The target is a bacterial CGGC domain-containing protein. Its binding site combines a short stretch of helix with neighbouring loops rich in proline and cysteine.

Target sequence: MKKVMIVGCGHYMSTGTACPGDWKCFKAANLGEGKFGEKAEIMSFVRCDCPGRTVVPNVMTAIKLSGVTPDEIKLSSCMALAKPDCPTLNMQELAGILKAKTGIEVTMGTHEY

The starting design is an 83-residue helical minibinder: GSRYRMAEHYFVLYMKAEIGVTDEGLSRRLLADLHRRIRRLGELTEELVREFTREIKRRFPDKKVDPADFAKFLRRLYPWLQN

The predicted pose of the binder on its target:
């Protein structure tokens, strides 16, 4: 089964009005719905803390500590697809940096928003 | 509404992390002032961005403010300040 790391928006999670850390990302992976295209095993979840200075190092650390390299990194729907766009990070830039640092495919979105 | 509350949190966090202003109440009041000026003008103009940036620099002379980065942040925050 494909192993996926999710990177989620900590701001959405912290405000309680947008994303309390609910089931939707995990349901999409478990059922092969939304932006997954097939069932996937979520092996890690990394929180982006505003204004996003730590997200790249935290992804690197999560891979190192787990000893498992994901097949794909997904920027969650709340992070990459929600509107308006994140005011402190460009998600295309972040995806490029993560790909460069890890060699892992980075895609946008988890569930339908 | 909820978009403004999100904008407020983004602004407070930027002020803390990038500028080092930890007074959340002050940051919220600064954003409220900017929001009122946007409403009066009907948009976030380039002049307002420059003026507000100068006010931040003047109010916090001991802090390092990157004016280009701050302007970029304000422009990206602007859609959250609209309805």
């Amino acid at each position: 089964m494909k192993k996926v790391m999710i990177v989620g928006c900590g701001h959405y999670m912290s405000t309680g009005t947008a994303c309390p850390g609910d089931w939707k990302c995990f349901k999409a992976a478990n059922l092969g719905e939304g932006k997954f295209g097939e069932k996937a095993e979520i092996m890690s979840f990394v929180r982006c803390d505003c204004p996003g200075r730590t997200v790249v190092p935290n992804v690197m650390t999560a891979i190192k500590l787990s000893g498992v390299t994901p097949d794909e990194i997904k920027l969650s729907s709340c992070m990459a697809l929600a509107k308006p766009d994140c005011p402190t990070l460009n998600m295309q830039e972040l995806a490029g940096i993560l790909k460069a640092k890890t060699g892992i495919e980075v895609t946008m979105g988890t569930h339908e928003y | 509404g909820s978009r403004y509350r999100m904008a407020e949190h983004y602004f407070v966090l930027y002020m803390k992390a990038e500028i080092g202003v930890t007074d959340e109440g002050l940051s919220r009041r600064l954003l409220a002032d900017l929001h009122r000026r946007i409403r009066r003008l009907g948009e976030l103009t380039e002049e307002l961005v420059r003026e507000f940036t100068r006010e931040i620099k003047r109010r916090f002379p001991d802090k390092k403010v990157d004016p280009a980065d701050f302007a970029k942040f304000l422009r990206r925050l602007y859609p959250w300040l609209q309805n």

Every structure and outcome described here is computed, and none has been measured in an experiment.

The binder's helix 1 lies against the target's His11, Tyr12, Cys50 and Pro51 and forms a salt bridge with its Arg53. Helix 4 covers the target loop from Pro84 to Leu89. Each mutant is built on the running best, initially the starting design, and compared with it. Swaps always refer to binder residues.

The first mutant, p.Arg3Glu, reverses the charge of a helix 1 residue that rests on the target's Pro84. It underperforms in silico, and the model cannot place it reliably. Arginine's long side chain may cover the proline ring better, or its positive charge may matter.

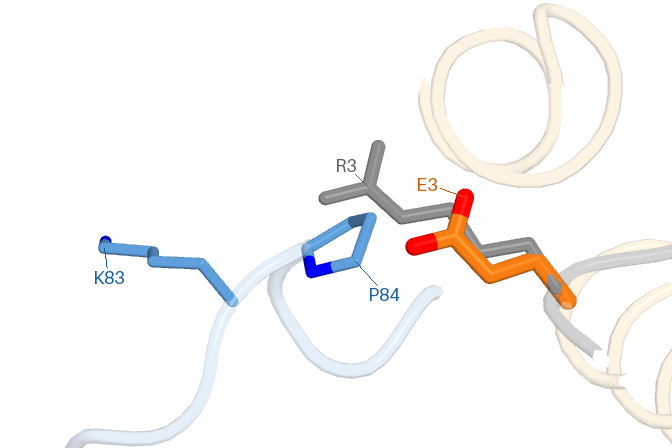
The p.Arg3Glu swap near target Lys83 and Pro84, with the old side chain in gray, the new one in orange and target residues in blue. Here and below, any dashes link polar atoms that lie close in one sampled model; only those that persist from model to model count as bonds in the text.

In helix 4, p.Phe73Tyr adds a hydroxyl to a ring that lies against the target's Pro87 and Thr88. By the model, this mutant is less likely to bind. No dependable pose emerges, but a hydroxyl is costly to bury without a partner, which may be the difficulty.

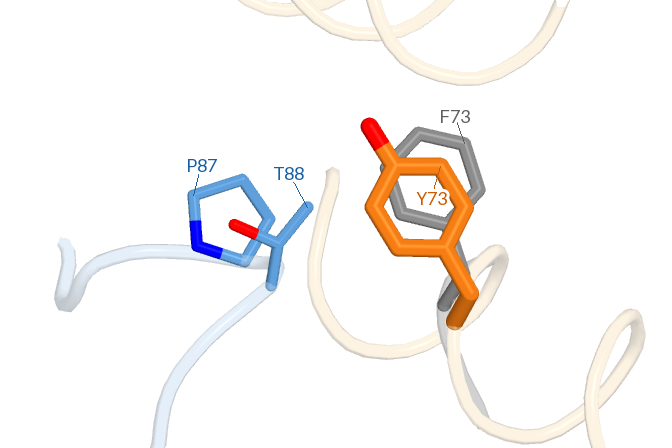
The p.Phe73Tyr swap, overlaid on the earlier pose, beside target Pro87 and Thr88.

The next mutant pairs p.Arg3Val, at the contact with target Pro84, with p.Arg5Gln, at a helix 1 position that has no stable partner. The pair underperforms in silico, leaving the placement uncertain. Valine may be too short to replace arginine, though the swaps also remove positive charge and their effects cannot be separated.

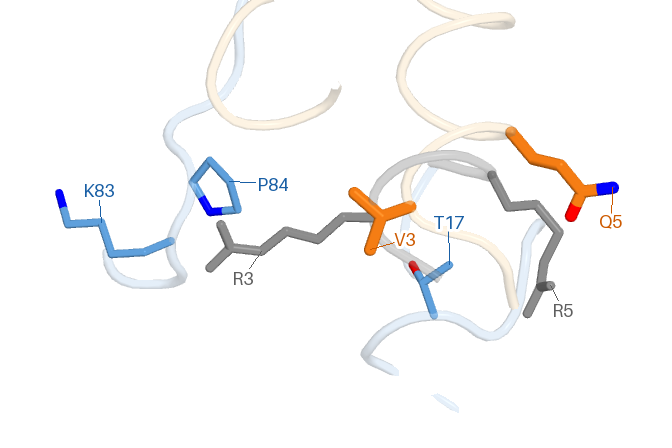
The p.Arg3Val and p.Arg5Gln swaps with target Thr17, Lys83 and Pro84.

With p.His9Lys, a helix 1 histidine that leans on the target's His11 becomes a flexible, positively charged residue. The model rates this mutant more likely to bind, and it becomes the running best. Lys9 still touches His11 and also reaches target Thr15, so its greater reach may suit this surface better than a rigid ring.

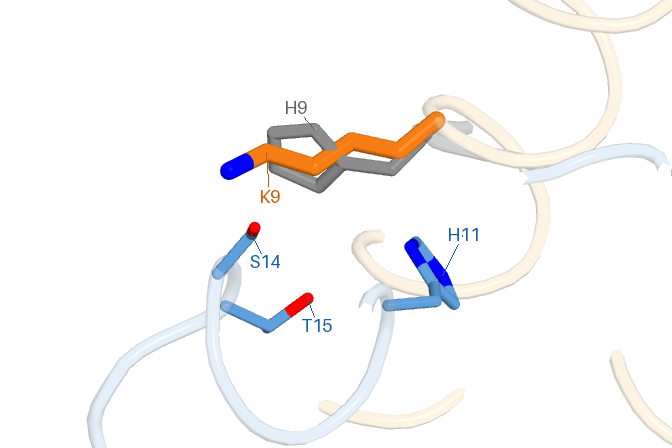
The p.His9Lys swap beside target His11, Ser14 and Thr15.

Two aromatic residues grow in p.Tyr10Trp and p.Phe73Tyr. Tyr10, in helix 1, sits among the target's His11, Cys50 and Pro87, while Phe73 meets its Pro87 and Thr88. This mutant underperforms badly in silico and has no trustworthy pose. Tyrosine at 73 was already unfavorable alone, and tryptophan may add crowding around Pro87.

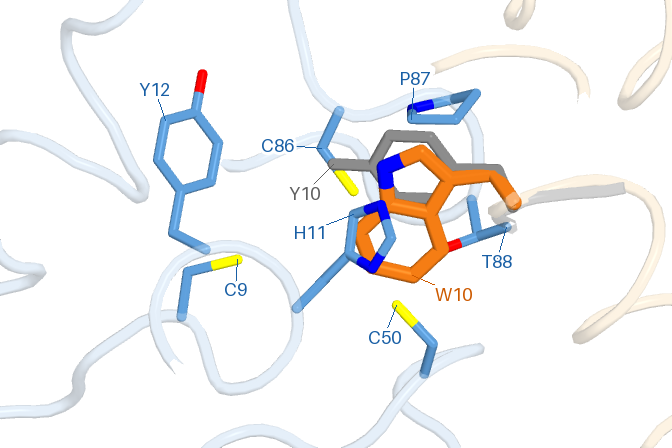
The p.Tyr10Trp swap, overlaid on the earlier pose, among target residues including His11, Cys50 and Pro87.

Another mutant combines p.Met6Leu in helix 1 with p.Pro79Ile in helix 4. Met6 touches the target's His11, Tyr12 and Thr15, with a backbone hydrogen bond to His11, and Pro79 lies against target Pro84. Binding is far less likely, by the model, which finds no convincing arrangement. Branched side chains may fit these places poorly, but either swap could be responsible.

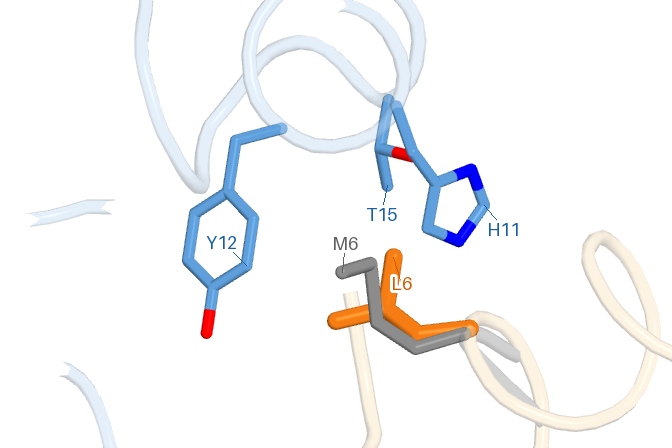
The p.Met6Leu swap, overlaid on the earlier pose, with target His11, Tyr12 and Thr15.

The swap p.Trp80Glu replaces a helix 4 tryptophan that contacts the target's Tyr12 and Pro84 and hydrogen-bonds to the backbone of its Asp85. In silico the mutant underperforms by a wide margin, with no reliable placement. Glutamate offers neither a broad ring nor a side-chain hydrogen-bond donor, so it probably fails at both jobs.

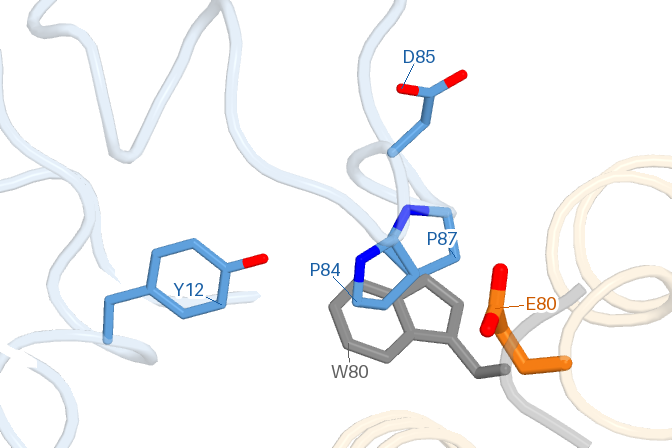
The p.Trp80Glu swap with target Tyr12, Pro84, Asp85 and Pro87.

Back in helix 1, p.Leu13Ser comes with p.Lys16Arg. Leu13 touches the target's Cys50, whereas Lys16 makes no lasting contact. The mutant strongly outperforms the running best in silico, and both swaps are carried forward. Ser13 keeps the Cys50 contact and adds a hydrogen bond to target His11. The backbone hydrogen bond to His11 shifts from binder Met6 to Lys9, and Trp80 reaches target Pro87. Since Arg16 finds no steady partner, serine is the likelier cause, although it is not tested alone.

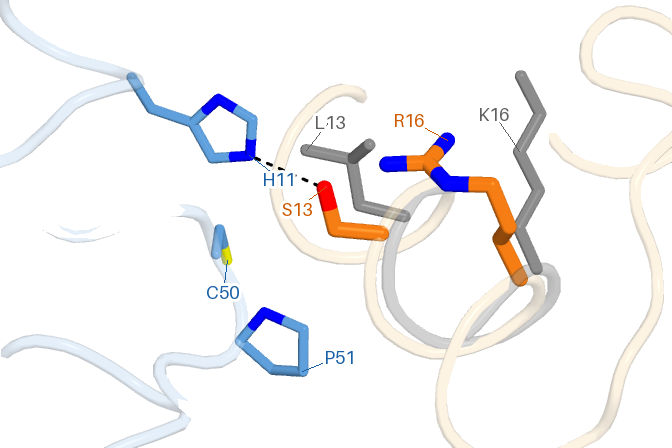
The p.Leu13Ser and p.Lys16Arg swaps with target His11, Cys50 and Pro51.

The swaps p.Lys9His, p.Ser13Asn and p.Ala17Tyr run along one face of helix 1. Lys9 and Ser13 both hydrogen-bond to target His11, while Ala17 touches target Pro51 and has a backbone hydrogen bond to Arg53. By the model, this mutant is much less likely to bind, and its pose is unresolved. It undoes the favorable lysine swap, and the larger residues at 13 and 17 may also hold the helix away.

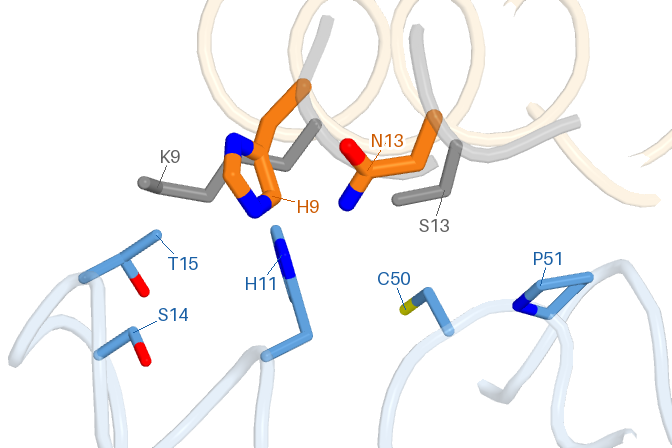
The p.Lys9His and p.Ser13Asn swaps with target His11, Ser14, Thr15, Cys50 and Pro51.

In the mutant carrying p.Arg3Leu and p.Arg5Asn, the replaced arginines rest on target Pro84 and graze target Thr15, respectively. It underperforms in silico. Leu3 only brushes Pro84, Asn5 has no consistent contact, and Lys9 and Ser13 lose their hydrogen bonds to target His11. The start of helix 1 may therefore help position the turns further along.

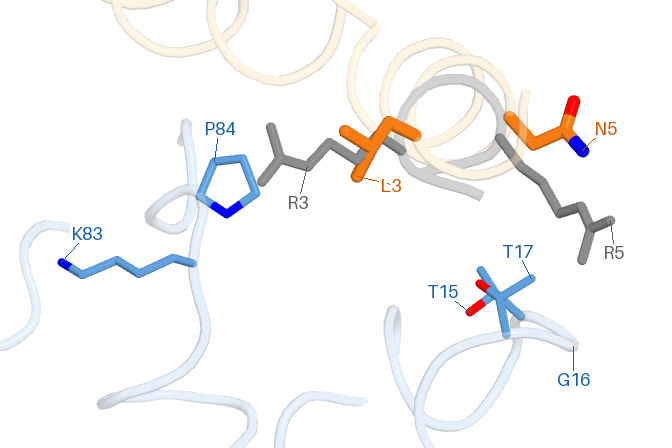
The p.Arg3Leu and p.Arg5Asn swaps near target Thr15, Thr17, Lys83 and Pro84.

With p.Phe73Met, the ring against the target's Pro87 and Thr88 becomes a flexible hydrophobic chain. The model finds binding far less likely and settles on no clear pose. Taken with the tyrosine result, this suggests that the position needs a flat, wholly nonpolar ring, a common partner for proline.

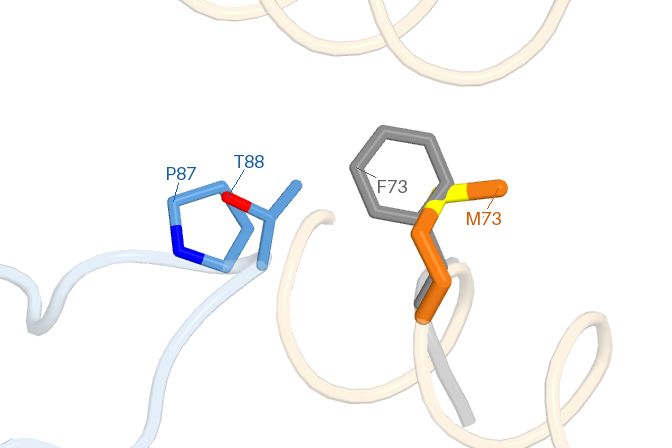
The p.Phe73Met swap beside target Pro87 and Thr88.

The next mutant carries p.Arg3Glu, p.Lys9Ser and p.Arg76Met. Arg3 meets target Pro84, and Lys9 meets target His11 and Thr15. Arg76, in helix 4, lies on target Pro87 and hydrogen-bonds to the backbone of Cys86 and Leu89. The combination underperforms heavily in silico. Glu3 scarcely reaches Pro84, Ser9 keeps His11 but loses Thr15, and binder Trp80 leaves Pro87. Met76 still touches Pro87 but cannot donate arginine's hydrogen bonds. That loss plausibly adds to the cost already seen for Glu3.

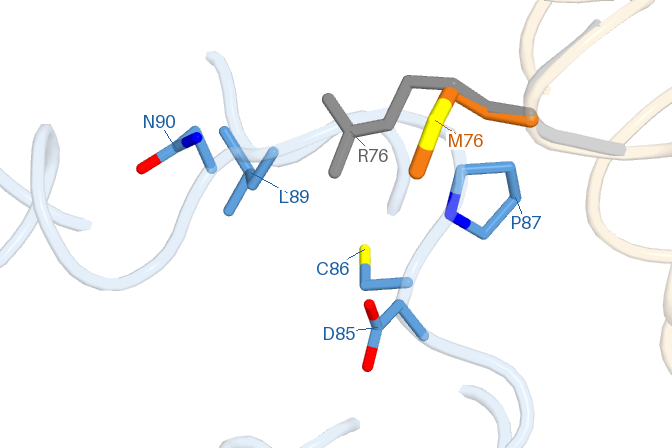
The p.Arg76Met swap with target Asp85, Cys86, Pro87, Leu89 and Asn90.

The swap p.Met6Phe puts a ring where methionine contacts the target's His11, Tyr12 and Thr15. This mutant is less likely to bind, by the model. Phe6 keeps those contacts, reaches target Ala18 and gains a backbone hydrogen bond to His11, while Lys9 bonds to the backbone of target Ser14. However, Lys9 and Ser13 both lose their bonds to His11. The ring may shift the helix, gaining contacts at the expense of more useful ones.

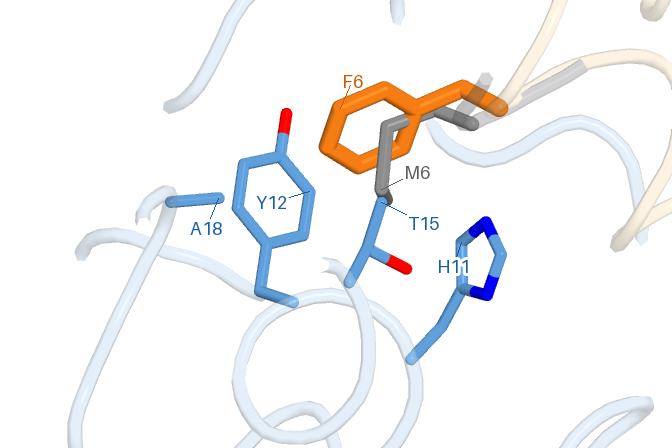
The p.Met6Phe swap with target His11, Tyr12, Thr15 and Ala18.

In p.Pro79Asn, a polar residue replaces the proline facing the target's Pro84. The mutant underperforms severely in silico and cannot be positioned with confidence. Isoleucine here was also part of an unfavorable mutant, so proline's compact ring or its constraint on the backbone may be what counts.

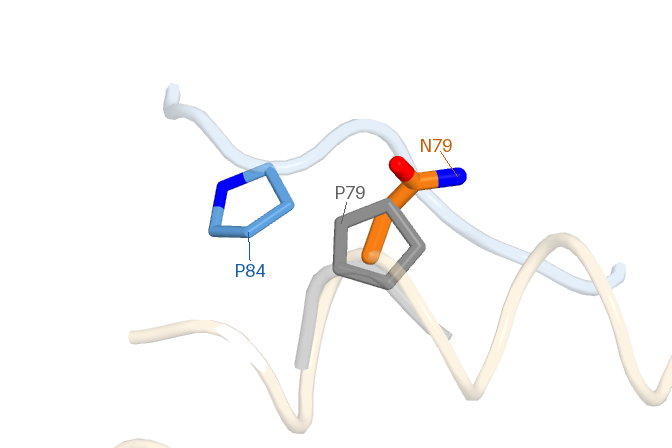
The p.Pro79Asn swap, overlaid on the earlier pose, next to target Pro84.

Another mutant joins p.Tyr10Phe, p.Ala17Val and p.Pro61Ser. Tyr10 contacts the target's His11, Cys50 and Pro87, Ala17 meets its Pro51 and Arg53, and Pro61 lies in a binder loop with no regular target contact. This set outperforms the running best in silico and takes its place. Phe10 keeps the same neighbours, and Val17 rests against Pro51 and Arg53 without alanine's backbone hydrogen bond. Ser61 stays off the interface, and Trp80 loses its contact with Pro87. Shedding a hydroxyl and adding modest nonpolar bulk may both help, but no single swap can be credited.

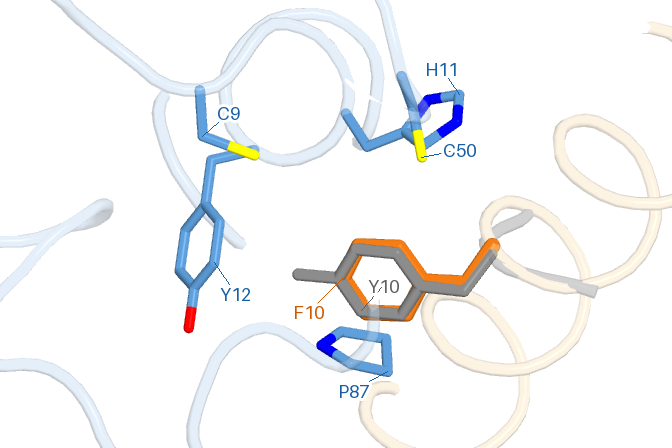
The p.Tyr10Phe swap among target Cys9, His11, Tyr12, Cys50 and Pro87.

With p.Ser13Glu, a longer, charged residue replaces the serine that hydrogen-bonds to target His11 and touches Cys50. By the model, binding becomes much less likely. Glu13 retains only the Cys50 contact, and Val17 parts from target Arg53. The backbone hydrogen bond to His11 moves from binder Lys9 back to Met6, as it was with Leu13, suggesting that larger side chains here keep the helix from seating closely.

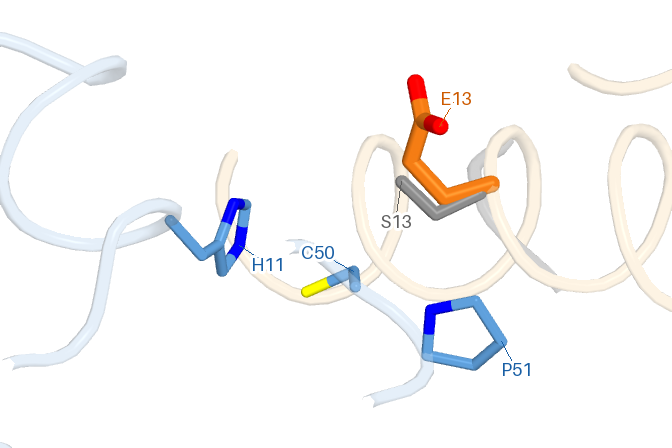
The p.Ser13Glu swap with target His11, Cys50 and Pro51.

The swaps p.Phe10Met, p.Glu18Arg and p.Leu77Phe involve both contact helices. Phe10 lies among the target's His11, Cys50 and Pro87, Glu18 touches its Pro51 and forms the salt bridge with Arg53, and Leu77 rests on Pro87. The mutant greatly underperforms in silico, with no credible pose. Setting arginine opposite arginine probably causes repulsion, though altered packing around Pro87 could also contribute.

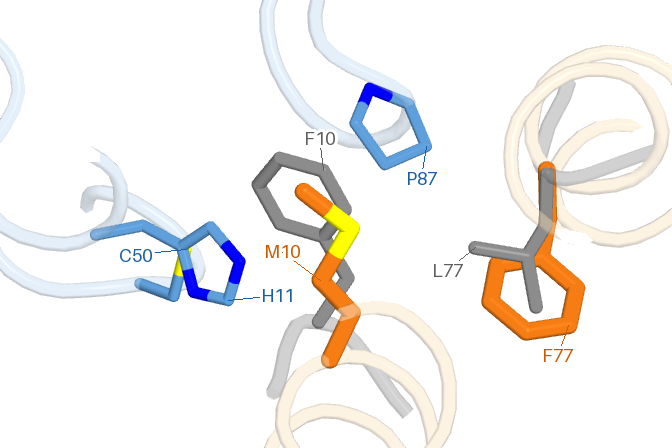
The p.Phe10Met and p.Leu77Phe swaps with target His11, Cys50 and Pro87.

The best design overall carries p.His9Lys, p.Tyr10Phe, p.Leu13Ser, p.Lys16Arg, p.Ala17Val and p.Pro61Ser. By the model, it is far more likely to bind than the starting design, and its interface is predicted with confidence.

Its sequence: GSRYRMAEKFFVSYMRVEIGVTDEGLSRRLLADLHRRIRRLGELTEELVREFTREIKRRFSDKKVDPADFAKFLRRLYPWLQN

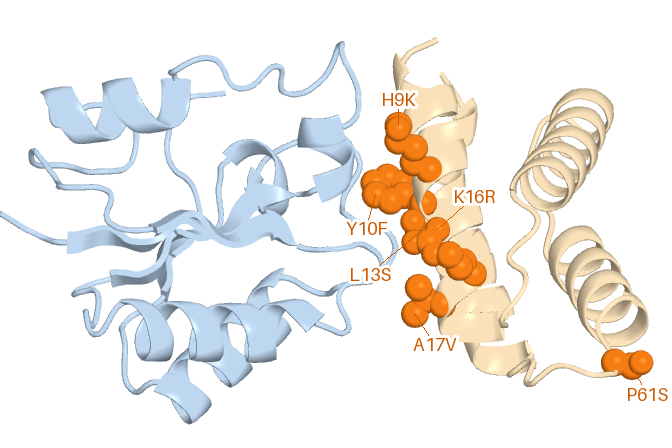
The whole complex, with the target in pale blue, the binder in pale orange and side chains that differ from the start as orange spheres.

Along binder helix 1, the predictions favor a close fit around the target's His11, with flexible Met6, long Lys9, aromatic Phe10 and a small hydrogen-bonding serine at 13. At either end, they favor Arg3 against target Pro84, and compact, nonpolar Val17 and acidic Glu18 against target Pro51 and Arg53. The evidence for positions 10, 17 and 18 comes only from combined swaps, and the changes at 16 and 61 may simply be passengers.

On helix 4, the predictions favor keeping the rings of Phe73, Pro79 and Trp80 against the target's proline-rich loop, as single swaps at each position show. Leu77 adds nonpolar contact and Arg76 donates hydrogen bonds to the loop's backbone, though neither is tested alone. The predictions disfavor acidic residues at 3, 13 and 80, a hydroxyl or flexible chain at 73, and extra bulk at 6 or 13 that disturbs the hydrogen bonds to the target's His11.